# Shaping a minibinder against 8-oxo-dGTP diphosphatase

The starting design, a 76-residue minibinder, laid its second helix across strands and helices of an 8-oxo-dGTP diphosphatase from Calditrichota. Every structure and binding outcome here was computed, not measured.

Target sequence: MKGVTKPPVPVVAAILFNEKRQILITQRLQNSHLGGLWEFPGGRVENGETAELALRRELKEELDLDIRTGKLFWQATFEYDIKTVDISFYFCSLQEKDPFIKPIGVQAYRWIEIEELTQFDFPPADREAIQRLRKDLAGLENLQG

Starting binder: MSLEEEVDKSYAELMASPNGTPKDRLFVLYIMAKADVGTVTLEEAEKEIREYKFKSEEGRQQALEIIKLVFKAKAQ

Backbone model:
Amino acid sequence: MKGVTKPPVPVVAAILFNEKRQILITQRLQNSHLGGLWEFPGGRVENGETAELALRRELKEELDLDIRTGKLFWQATFEYDIKTVDISFYFCSLQEKDPFIKPIGVQAYRWIEIEELTQFDFPPADREAIQRLRKDLAGLENLQG
Amino acid sequence: MSLEEEVDKSYAELMASPNGTPKDRLFVLYIMAKADVGTVTLEEAEKEIREYKFKSEEGRQQALEIIKLVFKAKAQ
Repeated sequence: MKGVTKPPVPVVAAILFNEKRQILITQRLQNSHLGGLWEFPGGRVENGETAELALRRELKEELDLDIRTGKLFWQATFEYDIKTVDISFYFCSLQEKDPFIKPIGVQAYRWIEIEELTQFDFPPADREAIQRLRKDLAGLENLQG
Repeated sequence: MSLEEEVDKSYAELMASPNGTPKDRLFVLYIMAKADVGTVTLEEAEKEIREYKFKSEEGRQQALEIIKLVFKAKAQ
């Protein structure tokens, strides 16, 4: 119903590379909302934060990881039942070459190849971001236009 | 046009280009991310691009152009 929708929740997520060109994914705590699903690390943008500050804070809180935020890759609005999410995916880089990662607020983390992303269960927004990233990497040869 | 806009256009051109494979595009994306963070110098990035086995020399030249723009934009 249009008149009962909650305001959109602003969320940011990191597409973060390591030295092996792998991407970091994290697993939600088993007893949390969407527990057991994998996701790009990130979280809600707090009042007064920029996207860059929110990503820096979230990755520090969840993983004790220092990052730098680069270019926006993609953003979209997703409607779930009575909740709407405005999510933005940024390319990010590690501040340190081989950081020690602490899974503080997540169940687990993995560095994976982009080709392996389809082997994990992701929420709808992350699945869409993955599809778009894989399409971009495939380039014009898939369009045959 | 700002340097950031030039970088955005060059990225879009790379991703639309028939001159590379998905692995080539991933490599360039990765090098751009490292440059953005500042964990690689221009000279080091160019060395990595020169050593990477691109499908075509045109793809390598596109990568070299993009990385130079990224570093020029950071200097601003």

The binder's Leu26, Leu29, Tyr30 and Ala33 gathered around the target's Phe17. Toward the edges, its Arg25 hydrogen-bonded to the target backbone at Leu137 and Ala138, and its Asp8 formed a salt bridge with the target's Lys71. This design was the first lead, and each variant mutated the current lead.

## 1. Leu26Asp/Leu29Phe

Leu26 lay against the target's Phe17, Arg21, Ile114 and Leu137, and Leu29 against its Phe17 and Phe91. The variant was a much poorer predicted binder, with no reliable placement. Burying a carboxylate among greasy side chains is costly, though the bulkier phenylalanine may also have interfered.

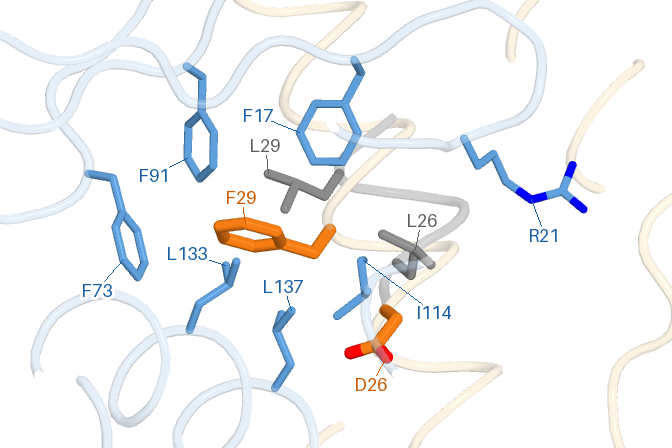
Leu26Asp/Leu29Phe near the target's Phe17, Phe91 and Leu137, with old side chains gray, new ones orange and target residues blue. Here and below, any dashes link polar atoms that lie close in one sampled model; some don't hold up in repeat predictions, and the text doesn't count them.

## 2. Leu26Phe/Phe27Gln/Tyr30Trp

Beside Leu26, Phe27 touched the target's Arg21, while Tyr30 met its Phe17, Glu19 and Arg21 and hydrogen-bonded to Glu19. A much poorer predicted binder resulted, its position uncertain. Crowding or lost packing could explain this, but no single mutation can be blamed.

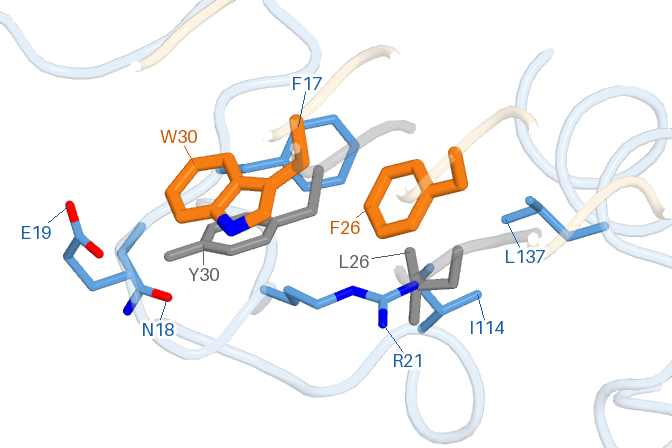
Tyr30Trp and Leu26Phe beside the target's Phe17, Glu19 and Arg21.

## 3. Ala16Phe/Thr21Leu/Arg25Phe

Ala16 touched the target's Leu140, Thr21 had no lasting contact, and Arg25 bonded to the target backbone. This was a much poorer predicted binder and could not be docked convincingly. Phenylalanine cannot donate arginine's hydrogen bonds, which may have contributed.

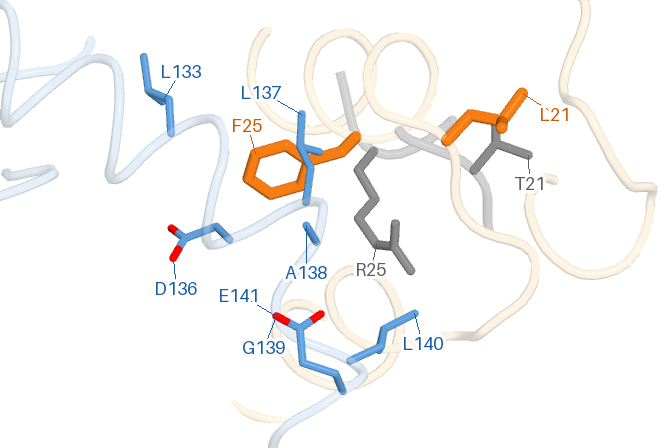
Arg25Phe and Thr21Leu near the target's Leu137, Ala138 and Leu140.

## 4. Tyr11Trp/Pro22Leu/Ala33Trp

Tyr11 grazed the target's Asp136, Pro22 brushed its Leu137 and Ala138, and Ala33 rested on its Phe17. The variant proved a much poorer predicted binder, without a dependable pose. Tryptophan may not fit where alanine sat so close.

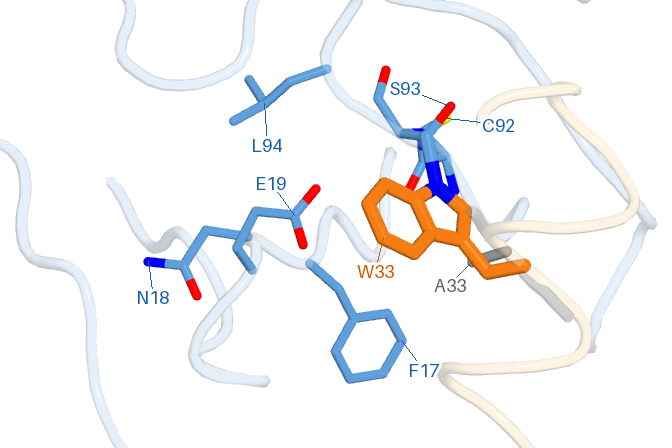
Ala33Trp beside the target's Phe17, Asn18 and Glu19.

## 5. Glu4Ser/Tyr30Trp

Glu4 had no steady partner, while Tyr30 lay against the target's Phe17, Glu19 and Arg21. The pair made a much better predicted binder, which became the current lead.

Trp30 kept those neighbors but hydrogen-bonded to the target's Asn18 backbone instead of Glu19. The binder's Tyr11 also gained contact with the target's Lys71 and Phe91, and its Lys23 paired with the target's Glu115. Since Ser4 made no steady contact, the broad indole is the likelier cause, though it was not tested alone. Variant 2 probably suffered from its other mutations.

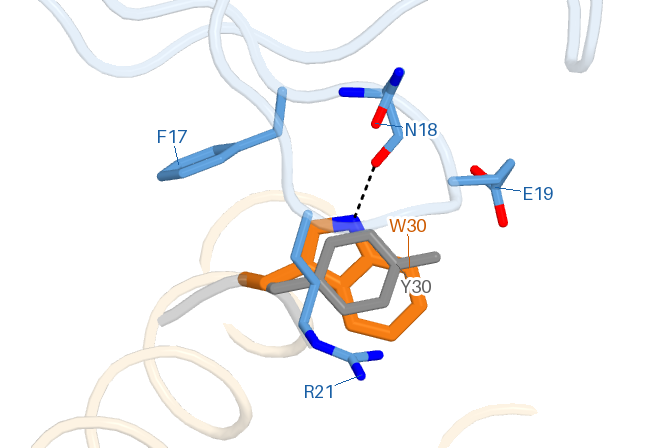
Tyr30Trp among the target's Phe17, Asn18, Glu19 and Arg21.

## 6. Met15Leu/Lys23Arg

Met15 touched the target's Asp136, and Lys23 paired with its Glu115. The result was a poorer predicted binder. Both contacts survived, so they do not explain the decline, although the binder's Tyr11 left the target's Lys71 and Phe91.

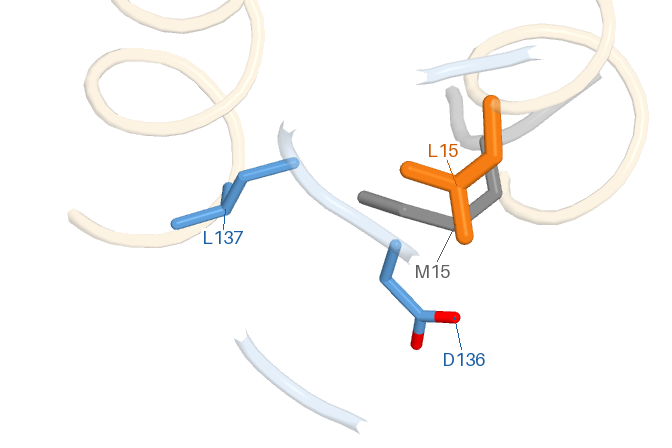
Met15Leu near the target's Asp136 and Leu137.

## 7. Leu26Ile/Trp30Tyr

Leu26 touched the target's Phe17, Ile114 and Leu137, and Trp30 bonded to its Asn18 backbone. This variant was a much poorer predicted binder. Ile26 lost the target's Phe17, and Tyr30 bonded to Glu19 again. The binder's Asp36 gained packing, but its Tyr11 lost it. Isoleucine's earlier branch and tyrosine's smaller ring may both have fitted less closely.

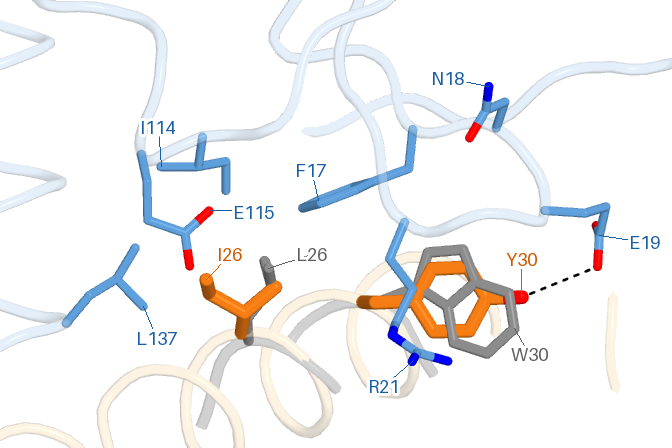
Trp30Tyr and Leu26Ile around the target's Phe17, Asn18 and Ile114.

## 8. Asp8Ile/Tyr52Glu

Asp8 paired with the target's Lys71, and Tyr52 skimmed its Arg21. Together the mutations gave a much poorer predicted binder. Glu52 formed a salt bridge with the target's Arg21, but Ile8 had no steady partner, and the binder's Tyr11 packing and Lys23 bridge disappeared. The new charge pair apparently could not compensate.

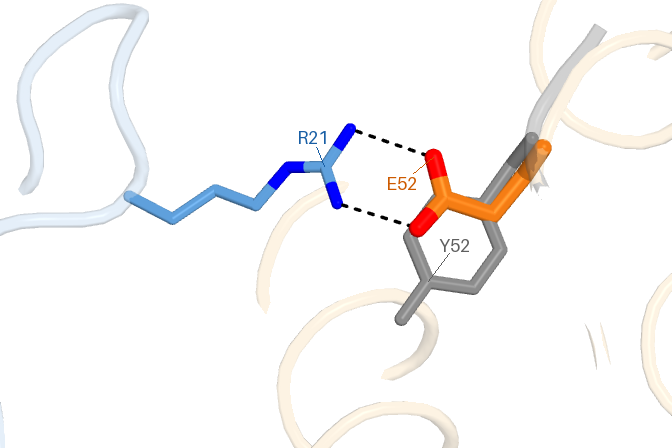
Tyr52Glu beside the target's Arg21.

## 9. Lys23His/Arg25Met/Val37Asp

Lys23 paired with the target's Glu115. Arg25 now reached its Glu141 as well as its backbone, and Val37 lay against its Arg68 and Thr69. The variant was a much poorer predicted binder with no trustworthy pose. Removing positive charges that faced glutamates was a plausible cause.

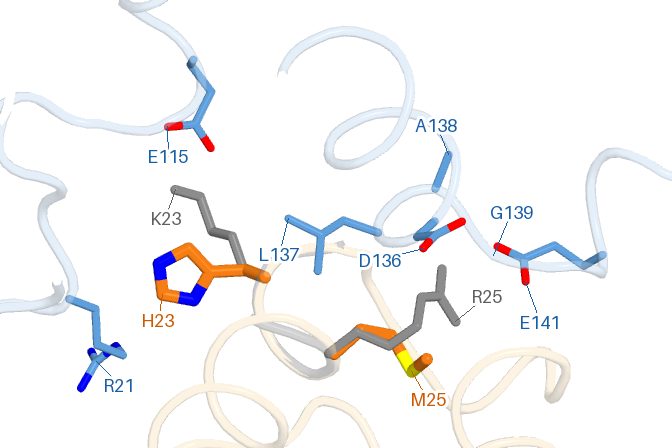
Arg25Met and Lys23His, overlaid on the earlier pose, near the target's Glu115, Leu137 and Glu141.

## 10. Asp36Phe/Val37Gly/Phe71His

Asp36 hydrogen-bonded to the target's Lys71 backbone, and Val37 made a backbone bond to its Arg68. The binder's Phe71 had no steady contact. A better predicted binder emerged and became the current lead.

Phe36 lay on the target's Gly70 and Lys71, and Gly37 kept the backbone bond. The binder's Thr39 now touched the target's Arg68 and hydrogen-bonded to its Ser93, while His71 remained uninvolved. An aromatic ring suits a glycine-flat surface, and removing valine may have let the loop approach. The binder's Tyr11 packing and Lys23 bridge were lost, so neither seems essential.

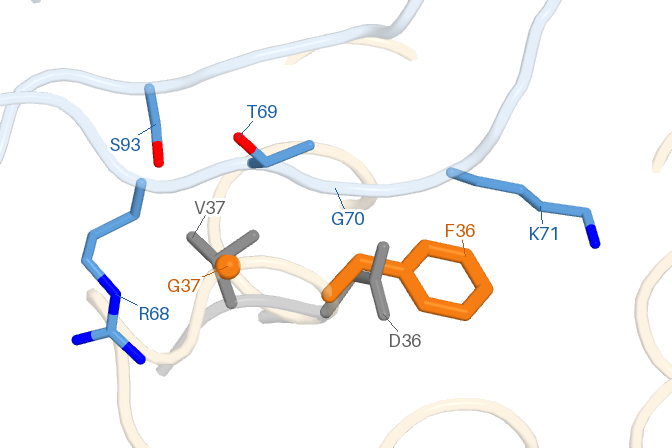
Val37Gly and Asp36Phe along the target's Arg68, Gly70 and Lys71.

## 11. Gly20Val/Gly38Glu/Val40Thr

Of these loop residues, only Gly38 reached the target, brushing its Arg68. The variant was a better predicted binder and took over as the current lead. Glu38 formed a salt bridge with that arginine, while Val20 and Thr40 made no steady contact. The charge pair probably helped, despite a lost hydrogen bond between the binder's Tyr11 and the target's Asp136.

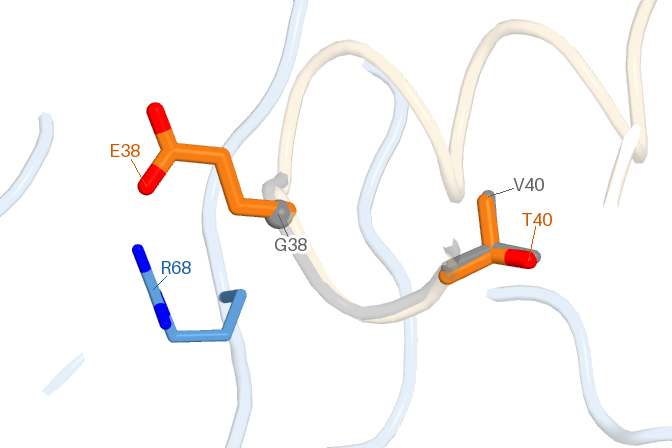
Gly38Glu and Val40Thr near the target's Arg68.

## 12. Asp8Tyr/Leu26Lys/Thr39Tyr

Asp8 paired with the target's Lys71, Leu26 touched its Phe17, Arg21 and Ile114, and Thr39 bonded to its Ser93. This combination was a much poorer predicted binder, with no credible placement. It removed a salt bridge, put charge on a greasy patch and enlarged a loop contact, any of which could matter.

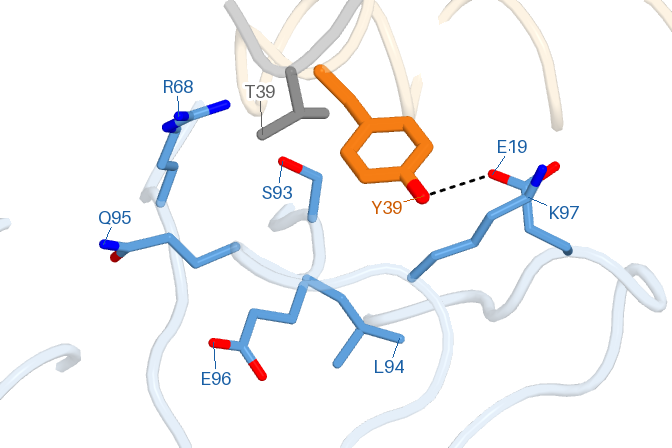
Thr39Tyr near the target's Arg68, Ser93 and Gln95.

## 13. Asp8Asn/Leu26Ile/Phe27Asn

Asp8 faced the target's Lys71, Leu26 its Phe17 patch, and Phe27 its Arg21. The outcome was a much poorer predicted binder whose pose was unresolved. Asparagine supplies neither charge nor an aromatic face, and isoleucine may again have fitted badly.

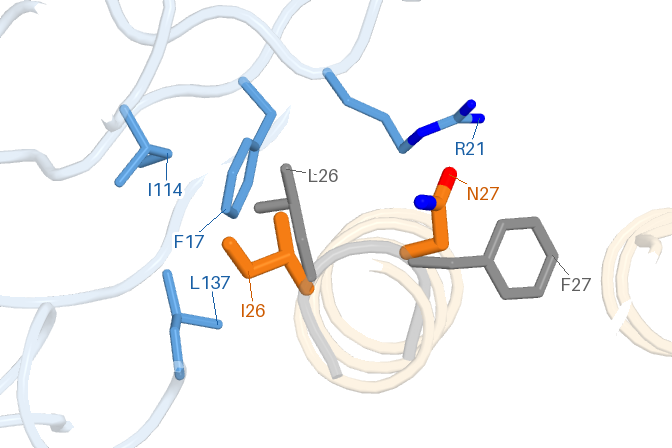
Leu26Ile and Phe27Asn, overlaid on the earlier pose, by the target's Phe17, Arg21 and Ile114.

## 14. Thr21Ser/Gln62Arg

Neither Thr21 nor Gln62 steadily touched the target. The variant was a comparable predicted binder, and the current lead stayed. Both new residues also lacked steady contacts, which probably explains the tolerance, though the binder's Met15 left the target's Asp136.

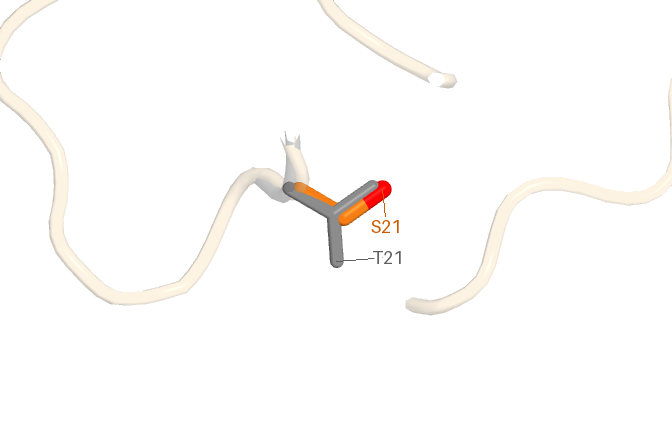
Thr21Ser, with no target residue close enough to draw.

## 15. Arg25Gln/Ala33Leu

Arg25 touched the target's Leu137 and bonded to its backbone, while Ala33 sat on its Phe17. These mutations yielded a much poorer predicted binder that could not be placed reliably. Glutamine may have been too short, or leucine too large.

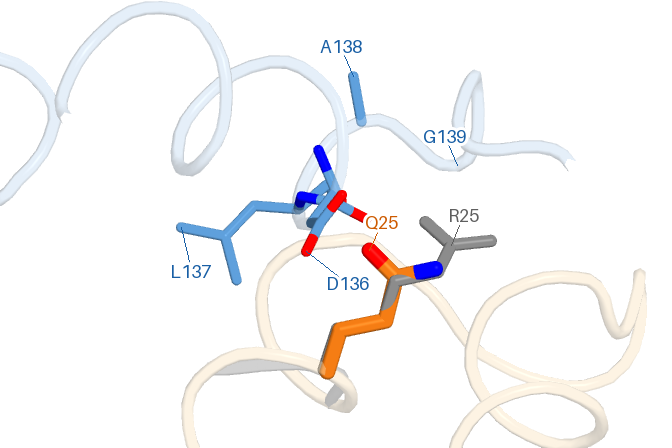
Arg25Gln, overlaid on the earlier pose, near the target's Leu137 and Ala138.

## 16. Met15Tyr/Trp30Glu/Thr39Leu

Met15 touched the target's Asp136, Trp30 covered its Phe17, Glu19 and Arg21, and Thr39 bonded to its Ser93. The variant was a much poorer predicted binder, its docking uncertain. Glutamate would remove the ring and might repel the target's Glu19, while leucine lacks threonine's hydroxyl.

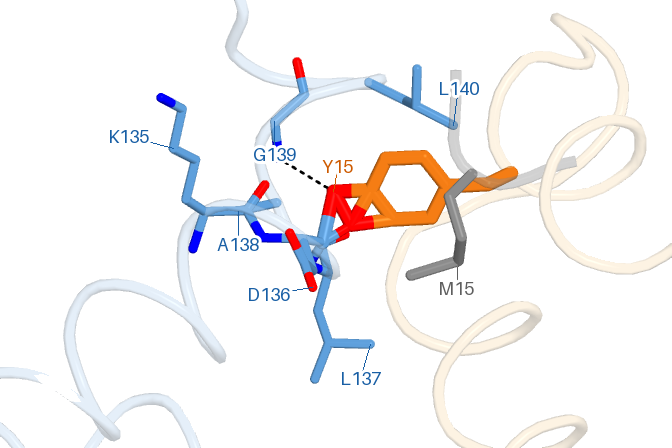
Met15Tyr near the target's Lys135, Asp136 and Leu137.

## 17. Trp30Tyr/Phe36Glu/Gly37Val

Trp30 bonded to the target's Asn18 backbone, Phe36 covered its Gly70 and Lys71, and Gly37 bonded to its Arg68. A much poorer predicted binder followed, with no settled pose. Tyrosine and valine had docked in earlier designs, so the cause may lie with Glu36 or the altered loop around them.

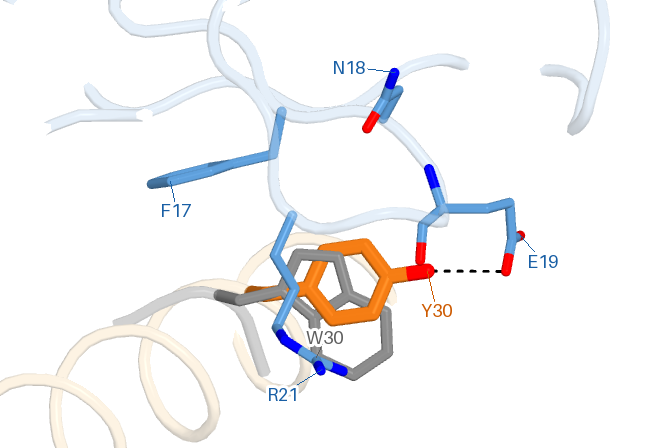
Trp30Tyr beside the target's Phe17, Asn18, Glu19 and Arg21.

## 18. Arg25Leu/Lys34Arg/Glu38Leu

Arg25 bonded to the target's Leu137 backbone, Lys34 paired with its Glu19, and Glu38 with its Arg68. This was a much poorer predicted binder. Leu25 still touched the target's Leu137 but lost the hydrogen bond, and Arg34 and Leu38 only grazed their former partners. Losing these polar links probably drove the decline.

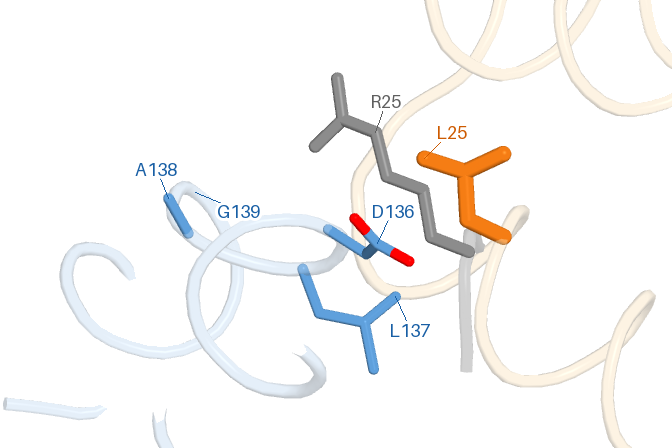
Arg25Leu beside the target's Leu137 and Ala138.

## The resulting design

Variant 11 was the best overall, a much better predicted binder than the start, with a confidently modelled interface. It carried Glu4Ser/Gly20Val/Tyr30Trp/Asp36Phe/Val37Gly/Gly38Glu/Val40Thr/Phe71His.

Final binder: MSLSEEVDKSYAELMASPNVTPKDRLFVLWIMAKAFGETTTLEEAEKEIREYKFKSEEGRQQALEIIKLVHKAKAQ

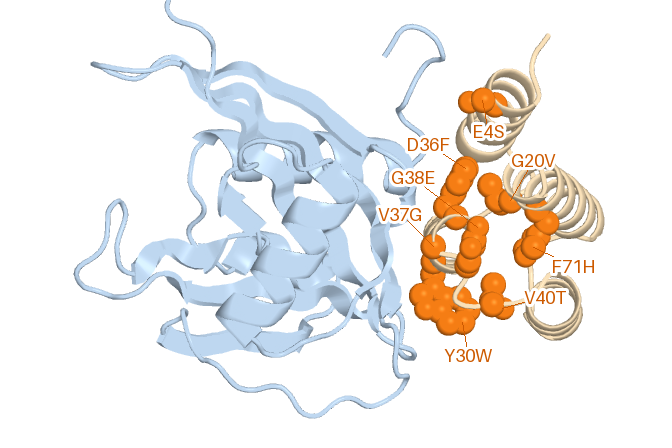
The final complex, with the target pale blue, the binder pale orange and the mutated side chains as orange spheres.

## What this target wants

Mutations always came in groups, so preferences at single positions remain inferences. The predictions favor a close-fitting hydrophobic center on the binder's second helix: Leu26, Trp30 and a small Ala33 around the target's Phe17, with Leu29 on its Phe91 and Leu137, and Phe27 on its Arg21. Further along, they favor the binder's Phe36 over the target's Gly70 and Lys71, followed by Gly37.

Around that center, they favor matched polar partners. The binder's Asp8, Lys34 and Glu38 paired with the target's Lys71, Glu19 and Arg68, respectively. Its Arg25 bonded to the target's Leu137 backbone, and its Thr39 to the target's Ser93.

On the binder, the predictions argue against charge or a changed shape at 26, a smaller residue at 30, bulk at 33, and removal of Asp8 or Arg25. A new salt bridge elsewhere was no guarantee of better predicted binding.